# Variants of an antibody Fv against a phytanoyl-CoA dioxygenase family protein

The target was a phytanoyl-CoA dioxygenase family protein from Actinomycetes, or possibly one domain of it. Its binding site combined the face of a helix, bearing both hydrophobic and charged side chains, with a stretch of loops and short strands rich in glycine, proline and aspartate.

Target sequence: MSEPEFTDSAGTPALRAAYDALVGPGRWRPRIGMGSFPIRFPHTGAPGDDGWHVEASFAGPDDGPRLSVRSRGRALLLLVLYTDVGPDDAPTLLRPGSHHEVARLLAPHGDDGADWAELCRRAVPATAHLPEVAATGRAGDVYLVHPFVVHRAQPMGAGARGPRIIAQPPLEPAREHAFDLDDPRSPAERVVCEALGR

Starting Fv: VH: QLQLQESGPGLVKPSETLTLTCTVSGGSISEGYDAWVWIRQPPGKGLEWIGHIYFFGFSSYNPSLKSRVTVSVDTSKNQFSLKLNSVAATDTALYYCARQGRLDGHRAFDIWGQGTLVTVSS VL: QSALTQPASVSGSPGQSITISCTGTSSILGGRTVVSWYQQHPGKAPELMIYKNSKRASGVSDRFSGSKSGNTASLTISGLQAEDEADYYCSSREGMFTWVFGGGTKLTVL

All structures and effects on binding described here were computed predictions, not measurements. Residues are numbered sequentially along each chain, and binder residues are marked VH or VL. Each mutant was built on, and compared with, the best design up to that point, called the reference.

## VH Tyr33His + VL Arg32Leu

In the starting design, VH Tyr33 of CDR-H1 lay against Ala117, Glu118 and Arg121 of the target helix, while VL Arg32 of CDR-L1 rested on target Pro61. The double mutant's predicted engagement with the target faded, and the reference was kept.

No reliable bound structure emerged. A smaller ring may have covered the helix less well, or leucine may have suited the acidic loop less than arginine, but the two effects could not be separated.

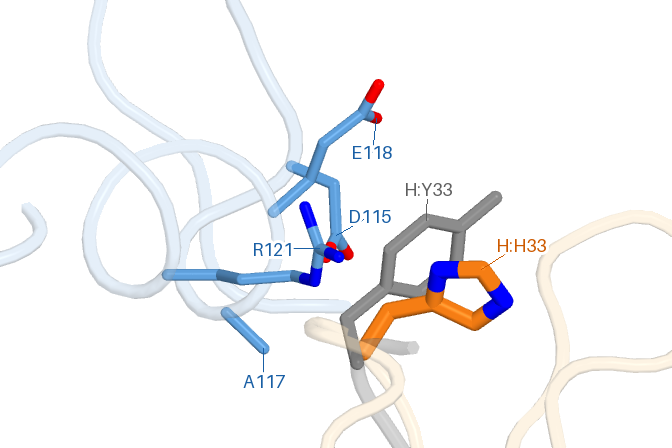
VH Tyr33His laid onto the reference pose, with the old side chain in gray, the new one in orange, and target Asp115, Ala117, Glu118 and Arg121 in blue. Only one of the repeated predictions is pictured each time, with dashes for its possible hydrogen bonds; a bond that most other predictions lack is treated as absent in the text.

## VH Tyr54Arg + VH Asp104Leu

VH Tyr54, in CDR-H2, leaned on target Trp116 and Ala117, whereas VH Asp104, in CDR-H3, only grazed target Asp62. Carrying both mutations, the binder was predicted to bind far worse than the reference.

The mutant could not be placed with confidence. Exchanging an aromatic ring for a charge beside a nonpolar patch was a plausible cause, although the leucine may also have contributed.

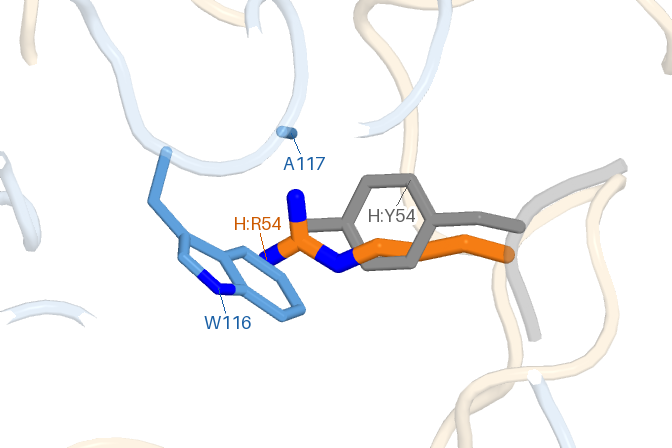
VH Tyr54Arg beside target Trp116 and Ala117.

## VH Gly32Glu

VH Gly32 formed a hydrogen bond to target Arg121 through its backbone. With glutamate at this position, the binder was expected to bind less strongly.

The new contacts were uncertain. Glutamate might seem a natural partner for arginine, but glycine permits backbone angles and close approaches that other residues resist, and CDR-H1 may have needed that freedom.

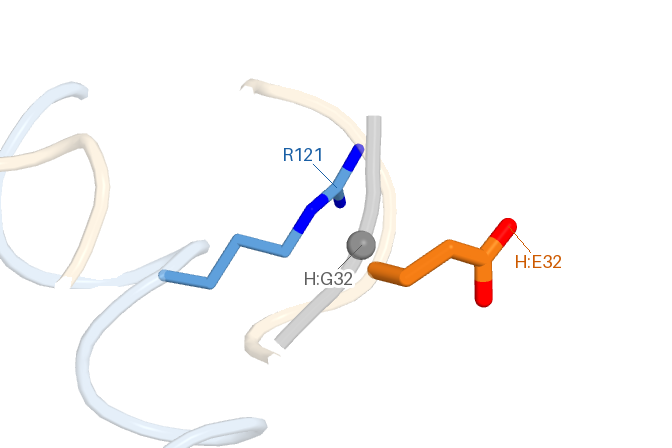
VH Gly32Glu laid onto the reference pose, with target Arg121.

## VL Arg93Phe + VL Phe97Trp

In CDR-L3, VL Arg93 made a salt bridge with target Asp63 and a hydrogen bond to its backbone, and VL Phe97 sat against target Pro65 and Trp116. The modelled complex bearing both mutations was likely far looser than that of the reference.

No dependable pose was obtained. Phenylalanine could supply neither of the arginine's polar interactions, and tryptophan may have been too bulky for its niche. Either could have accounted for the loss.

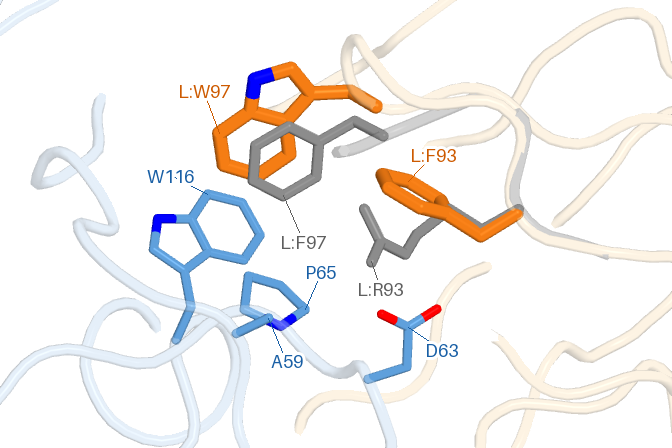
VL Arg93Phe + VL Phe97Trp laid onto the reference pose, with target Ala59, Asp63, Pro65 and Trp116.

## VH Glu31Gln + VH Gly32Lys

VH Glu31 had no persistent contact with the target, while its neighbor VH Gly32 supplied the backbone hydrogen bond to target Arg121. When the binder took on glutamine and lysine here, the computed result was a large loss of binding.

The bound arrangement was unresolved. Lysine may have been repelled by target Arg121, and an effect of the glutamine could not be excluded. Side chains of either charge had now accompanied a loss, consistent with a need for glycine itself.

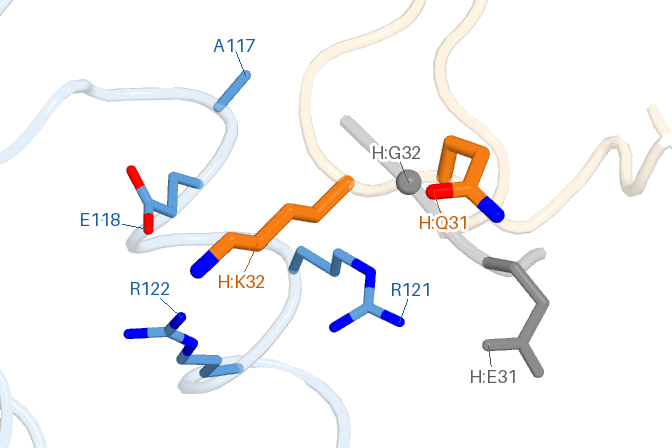
VH Glu31Gln + VH Gly32Lys laid onto the reference pose, with target Ala117, Glu118, Arg121 and Arg122.

## VH Phe56Gln + VL Arg93Tyr

VH Phe56 of CDR-H2 covered target Cys120 and Arg121, and VL Arg93 was paired with target Asp63. This mutant's engagement with the target was predicted to fall sharply.

Its position on the target remained in doubt. The mutations removed an aromatic ring from beside the helix and a positive charge from beside the acidic loop, so both parts of the interface may have suffered.

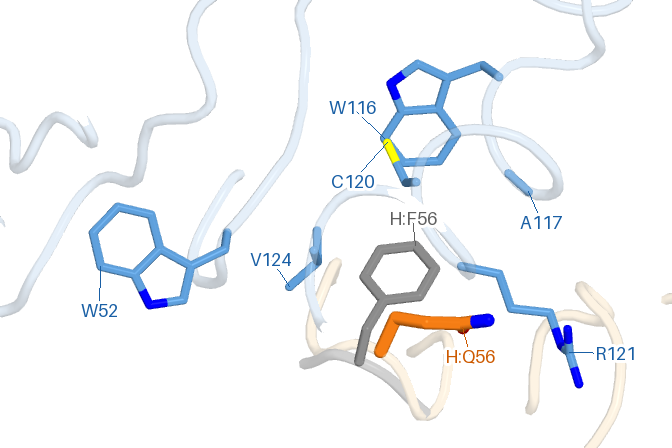
VH Phe56Gln laid onto the reference pose, with target Trp52, Trp116, Ala117, Cys120, Arg121 and Val124.

## VH Phe56Glu

Here the ring of VH Phe56, lying on target Cys120 and Arg121, was replaced with no accompanying mutation. Carrying glutamate, the binder was computed to bind far worse than the reference.

Although no trustworthy structure resulted, this mutant isolated the position. The surface probably favored a broad nonpolar side chain, and the nearby target arginine apparently could not repay the cost of stripping water from a carboxylate.

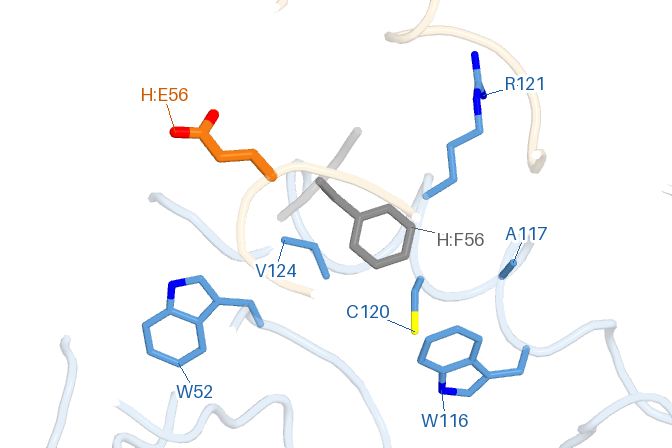
VH Phe56Glu laid onto the reference pose, with target Trp52, Trp116, Ala117, Cys120, Arg121 and Val124.

## VH Ser59Ile + VL Arg93Phe

VH Ser59 shared a backbone-to-backbone hydrogen bond with target Asp50, and VL Arg93 held target Asp63. With both replaced, the binder was expected to bind much less strongly.

New contacts could not be assigned. Branched isoleucine may have disturbed the backbone pairing, while phenylalanine could not keep the salt bridge. Every mutant lacking VL Arg93 fared far worse, but each carried a second mutation, leaving the case for that arginine circumstantial.

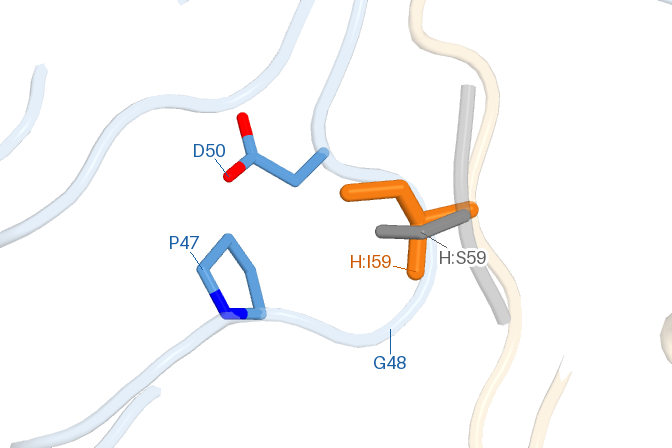
VH Ser59Ile laid onto the reference pose, with target Pro47, Gly48 and Asp50.

## VH Ser59Phe

This mutant changed only VH Ser59, the CDR-H2 backbone partner of target Asp50. Its predicted complex was far looser than that of the reference, which was still the starting design.

There was no reliable pose to inspect. A hydrogen bond between backbones draws two chains close together, so a small side chain may have been needed even though it took no part in the bond.

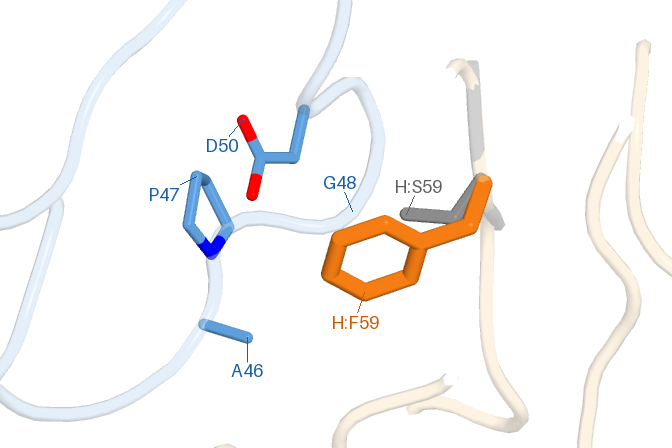
VH Ser59Phe laid onto the reference pose, with target Ala46, Pro47, Gly48 and Asp50.

## VH Gly105Met + VH Arg107Asn

In CDR-H3, VH Gly105 brushed target Asp62, and VH Arg107 formed a salt bridge with target Asp115. When the binder took on these mutations, the result was a predicted improvement in binding, and the mutant became the reference.

VH Asn107 hydrogen-bonded to the backbone of target Asp62 and Asp63, whereas VH Met105 found no lasting partner. Elsewhere, VH His106 settled against target Gly64 and Pro65, VL Val34 met target Asp63, and VH Arg102 lost its salt bridge with target Asp115. A better fit to the acidic loop seemingly outweighed the lost charge pairs. The contacts pointed toward the asparagine, though neither mutation was tested alone.

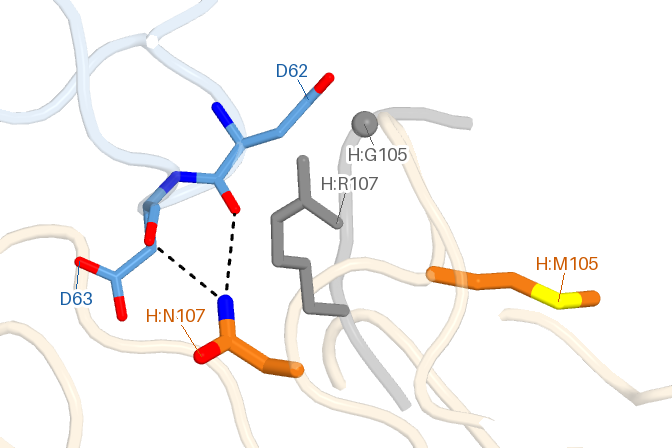
VH Gly105Met + VH Arg107Asn, with the old binder laid onto the new pose beside target Asp62 and Asp63.

## VL Met96Trp

VL Met96, in CDR-L3, touched target Pro65. The tryptophan mutant's predicted engagement with the target intensified greatly, and it was carried forward as the reference.

The indole spread across target Ala56, Ser57, Phe58, Ala59, Gly64 and Pro65, and the residue hydrogen-bonded to the backbone of target Asp63. A surface rich in small residues probably suited a broad, flat ring with its own hydrogen-bond donor. VH Phe56 also reached target Val124, and VL Arg32 gained packing and a hydrogen bond at target Pro61. In exchange, VH His106 left target Gly64 and Pro65, and VH Asn107 gave up its bond to target Asp63.

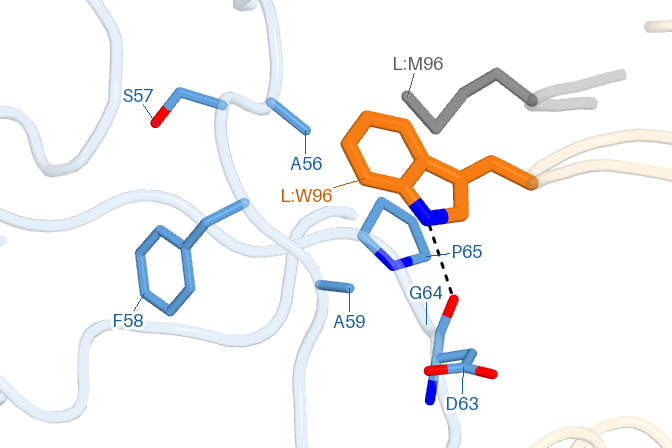
VL Met96Trp with target Ala56, Ser57, Phe58, Ala59, Asp63, Gly64 and Pro65.

## VL Val34Arg

In the new reference, VL Val34 made only glancing contact with target Asp62. With arginine there, the binder was expected to bind about as strongly, and the mutation was not retained.

The arginine merely skimmed target Pro61 and Asp62. VL Arg93 gained a salt bridge with target Asp62, while VL Trp96 lost touch with target Ala59. The added charge presumably offered little because it formed no salt bridge of its own.

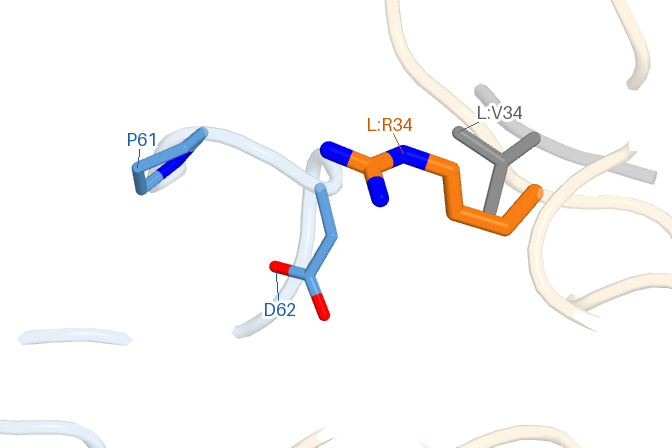
VL Val34Arg beside target Pro61 and Asp62.

## VH Tyr33Asp + VH Met105Gly

VH Tyr33 lay along target Ala117, Glu118 and Arg121, and VH Met105, here returned to glycine, had no stable contact. The modelled complex bearing both mutations was likely tighter, and this mutant became the reference.

VH Asp33 still touched target Ala117 but sat near the like charge of target Asp115, and VH Gly105 had no steady partner. VH Phe55 gained contact with target Pro125, while VH Leu103 lost contact with target Asp115. These contacts did not readily explain the gain. A shorter side chain or a more flexible CDR-H3 may have let the binder settle differently. The earlier loss with histidine at VH position 33 involved another background and another accompanying mutation, so no simple size rule followed.

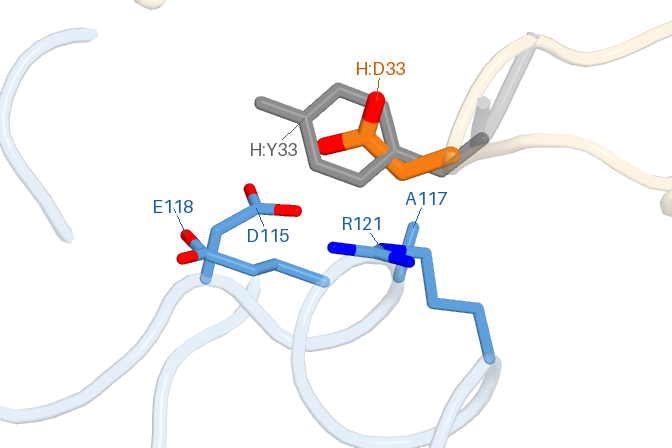
VH Tyr33Asp with target Asp115, Ala117, Glu118 and Arg121.

## VH Arg102Asn + VL Arg32Asn

In this reference, VH Arg102 again formed a salt bridge with target Asp115. VL Arg32 rested on target Pro61, hydrogen-bonded to the backbone of target Ala59, Gly60 and Pro61, and held target Asp63 through both a salt bridge and its own backbone. Replacing both arginines with asparagine brought essentially no change in predicted binding, and the reference stood.

VH Asn102 made no consistent contact. VL Asn32 lay against target Pro61 and Asp62 and kept its backbone bond to target Asp63. The lost interactions may have been worth little because water competes well for exposed polar groups.

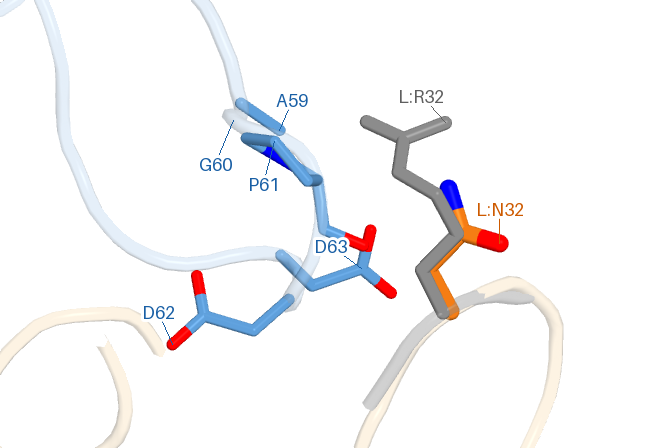
VL Arg32Asn with target Ala59, Gly60, Pro61, Asp62 and Asp63.

## VL Arg32Lys

VL Arg32, with its network spanning target Ala59, Gly60, Pro61 and Asp63, was next changed alone. Carrying lysine, the binder was predicted to bind much like the reference, which was kept.

VL Lys32 leaned on target Asp62 and Asp63 without the arginine's salt bridge or side-chain hydrogen bonds. As with asparagine, the backbone bond to target Asp63 survived, suggesting that the side-chain network was dispensable in this setting.

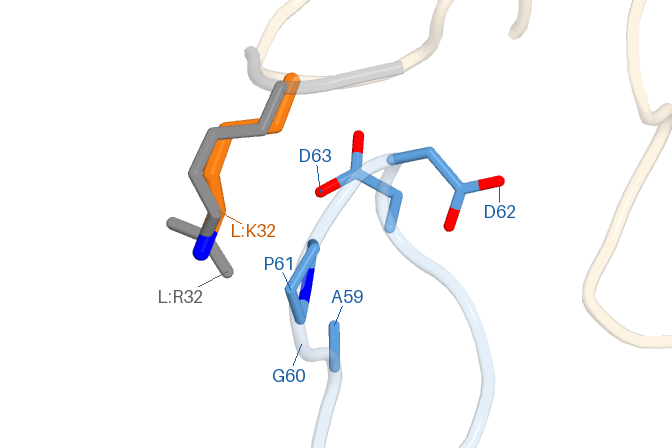
VL Arg32Lys with target Ala59, Gly60, Pro61, Asp62 and Asp63.

## What the target wanted from a binder

The best design overall carried VH Tyr33Asp + VH Arg107Asn + VL Met96Trp. It was predicted to bind far better than the starting design, with a confidently modelled interface.

Final Fv: VH: QLQLQESGPGLVKPSETLTLTCTVSGGSISEGDDAWVWIRQPPGKGLEWIGHIYFFGFSSYNPSLKSRVTVSVDTSKNQFSLKLNSVAATDTALYYCARQGRLDGHNAFDIWGQGTLVTVSS VL: QSALTQPASVSGSPGQSITISCTGTSSILGGRTVVSWYQQHPGKAPELMIYKNSKRASGVSDRFSGSKSGNTASLTISGLQAEDEADYYCSSREGWFTWVFGGGTKLTVL

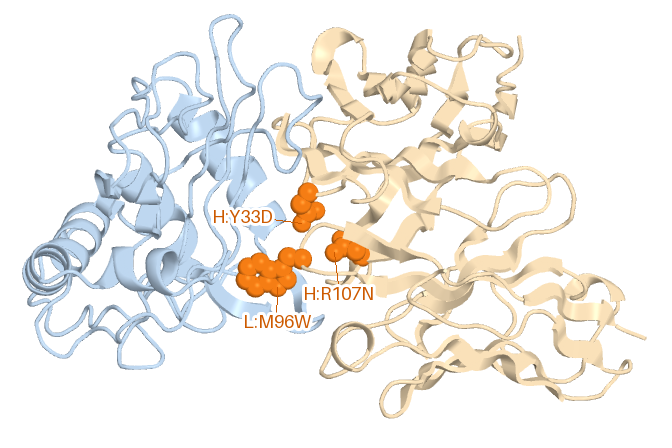
The whole final complex, with the target in pale blue, the binder in pale orange and the side chains that differ from the start as orange spheres.

Along the target helix, the predictions favored an aromatic CDR-H2, with VH Tyr54, VH Phe55, VH Phe56 and VH Phe58 covering the face from target Trp116 to Pro125. The evidence was most direct for VH Phe56. On the target segment from Ala56 to Pro65, they favored tryptophan at VL position 96, the clearest single gain, alongside the retained VL Arg93 and VL Phe97. A neutral amide at VH position 107 and aspartate at VH position 33 were favored only as members of pairs.

The predictions argued against charged replacements for VH Gly32 or VH Phe56, against bulk at VH Ser59 and, less directly, against aromatic replacements for VL Arg93. In the later designs, VL positions 32 and 34 and VH position 102 tolerated the polar substitutions tried, without benefit. Overall, the predictions favored broad aromatic packing and small residues at close backbone contacts over added charge.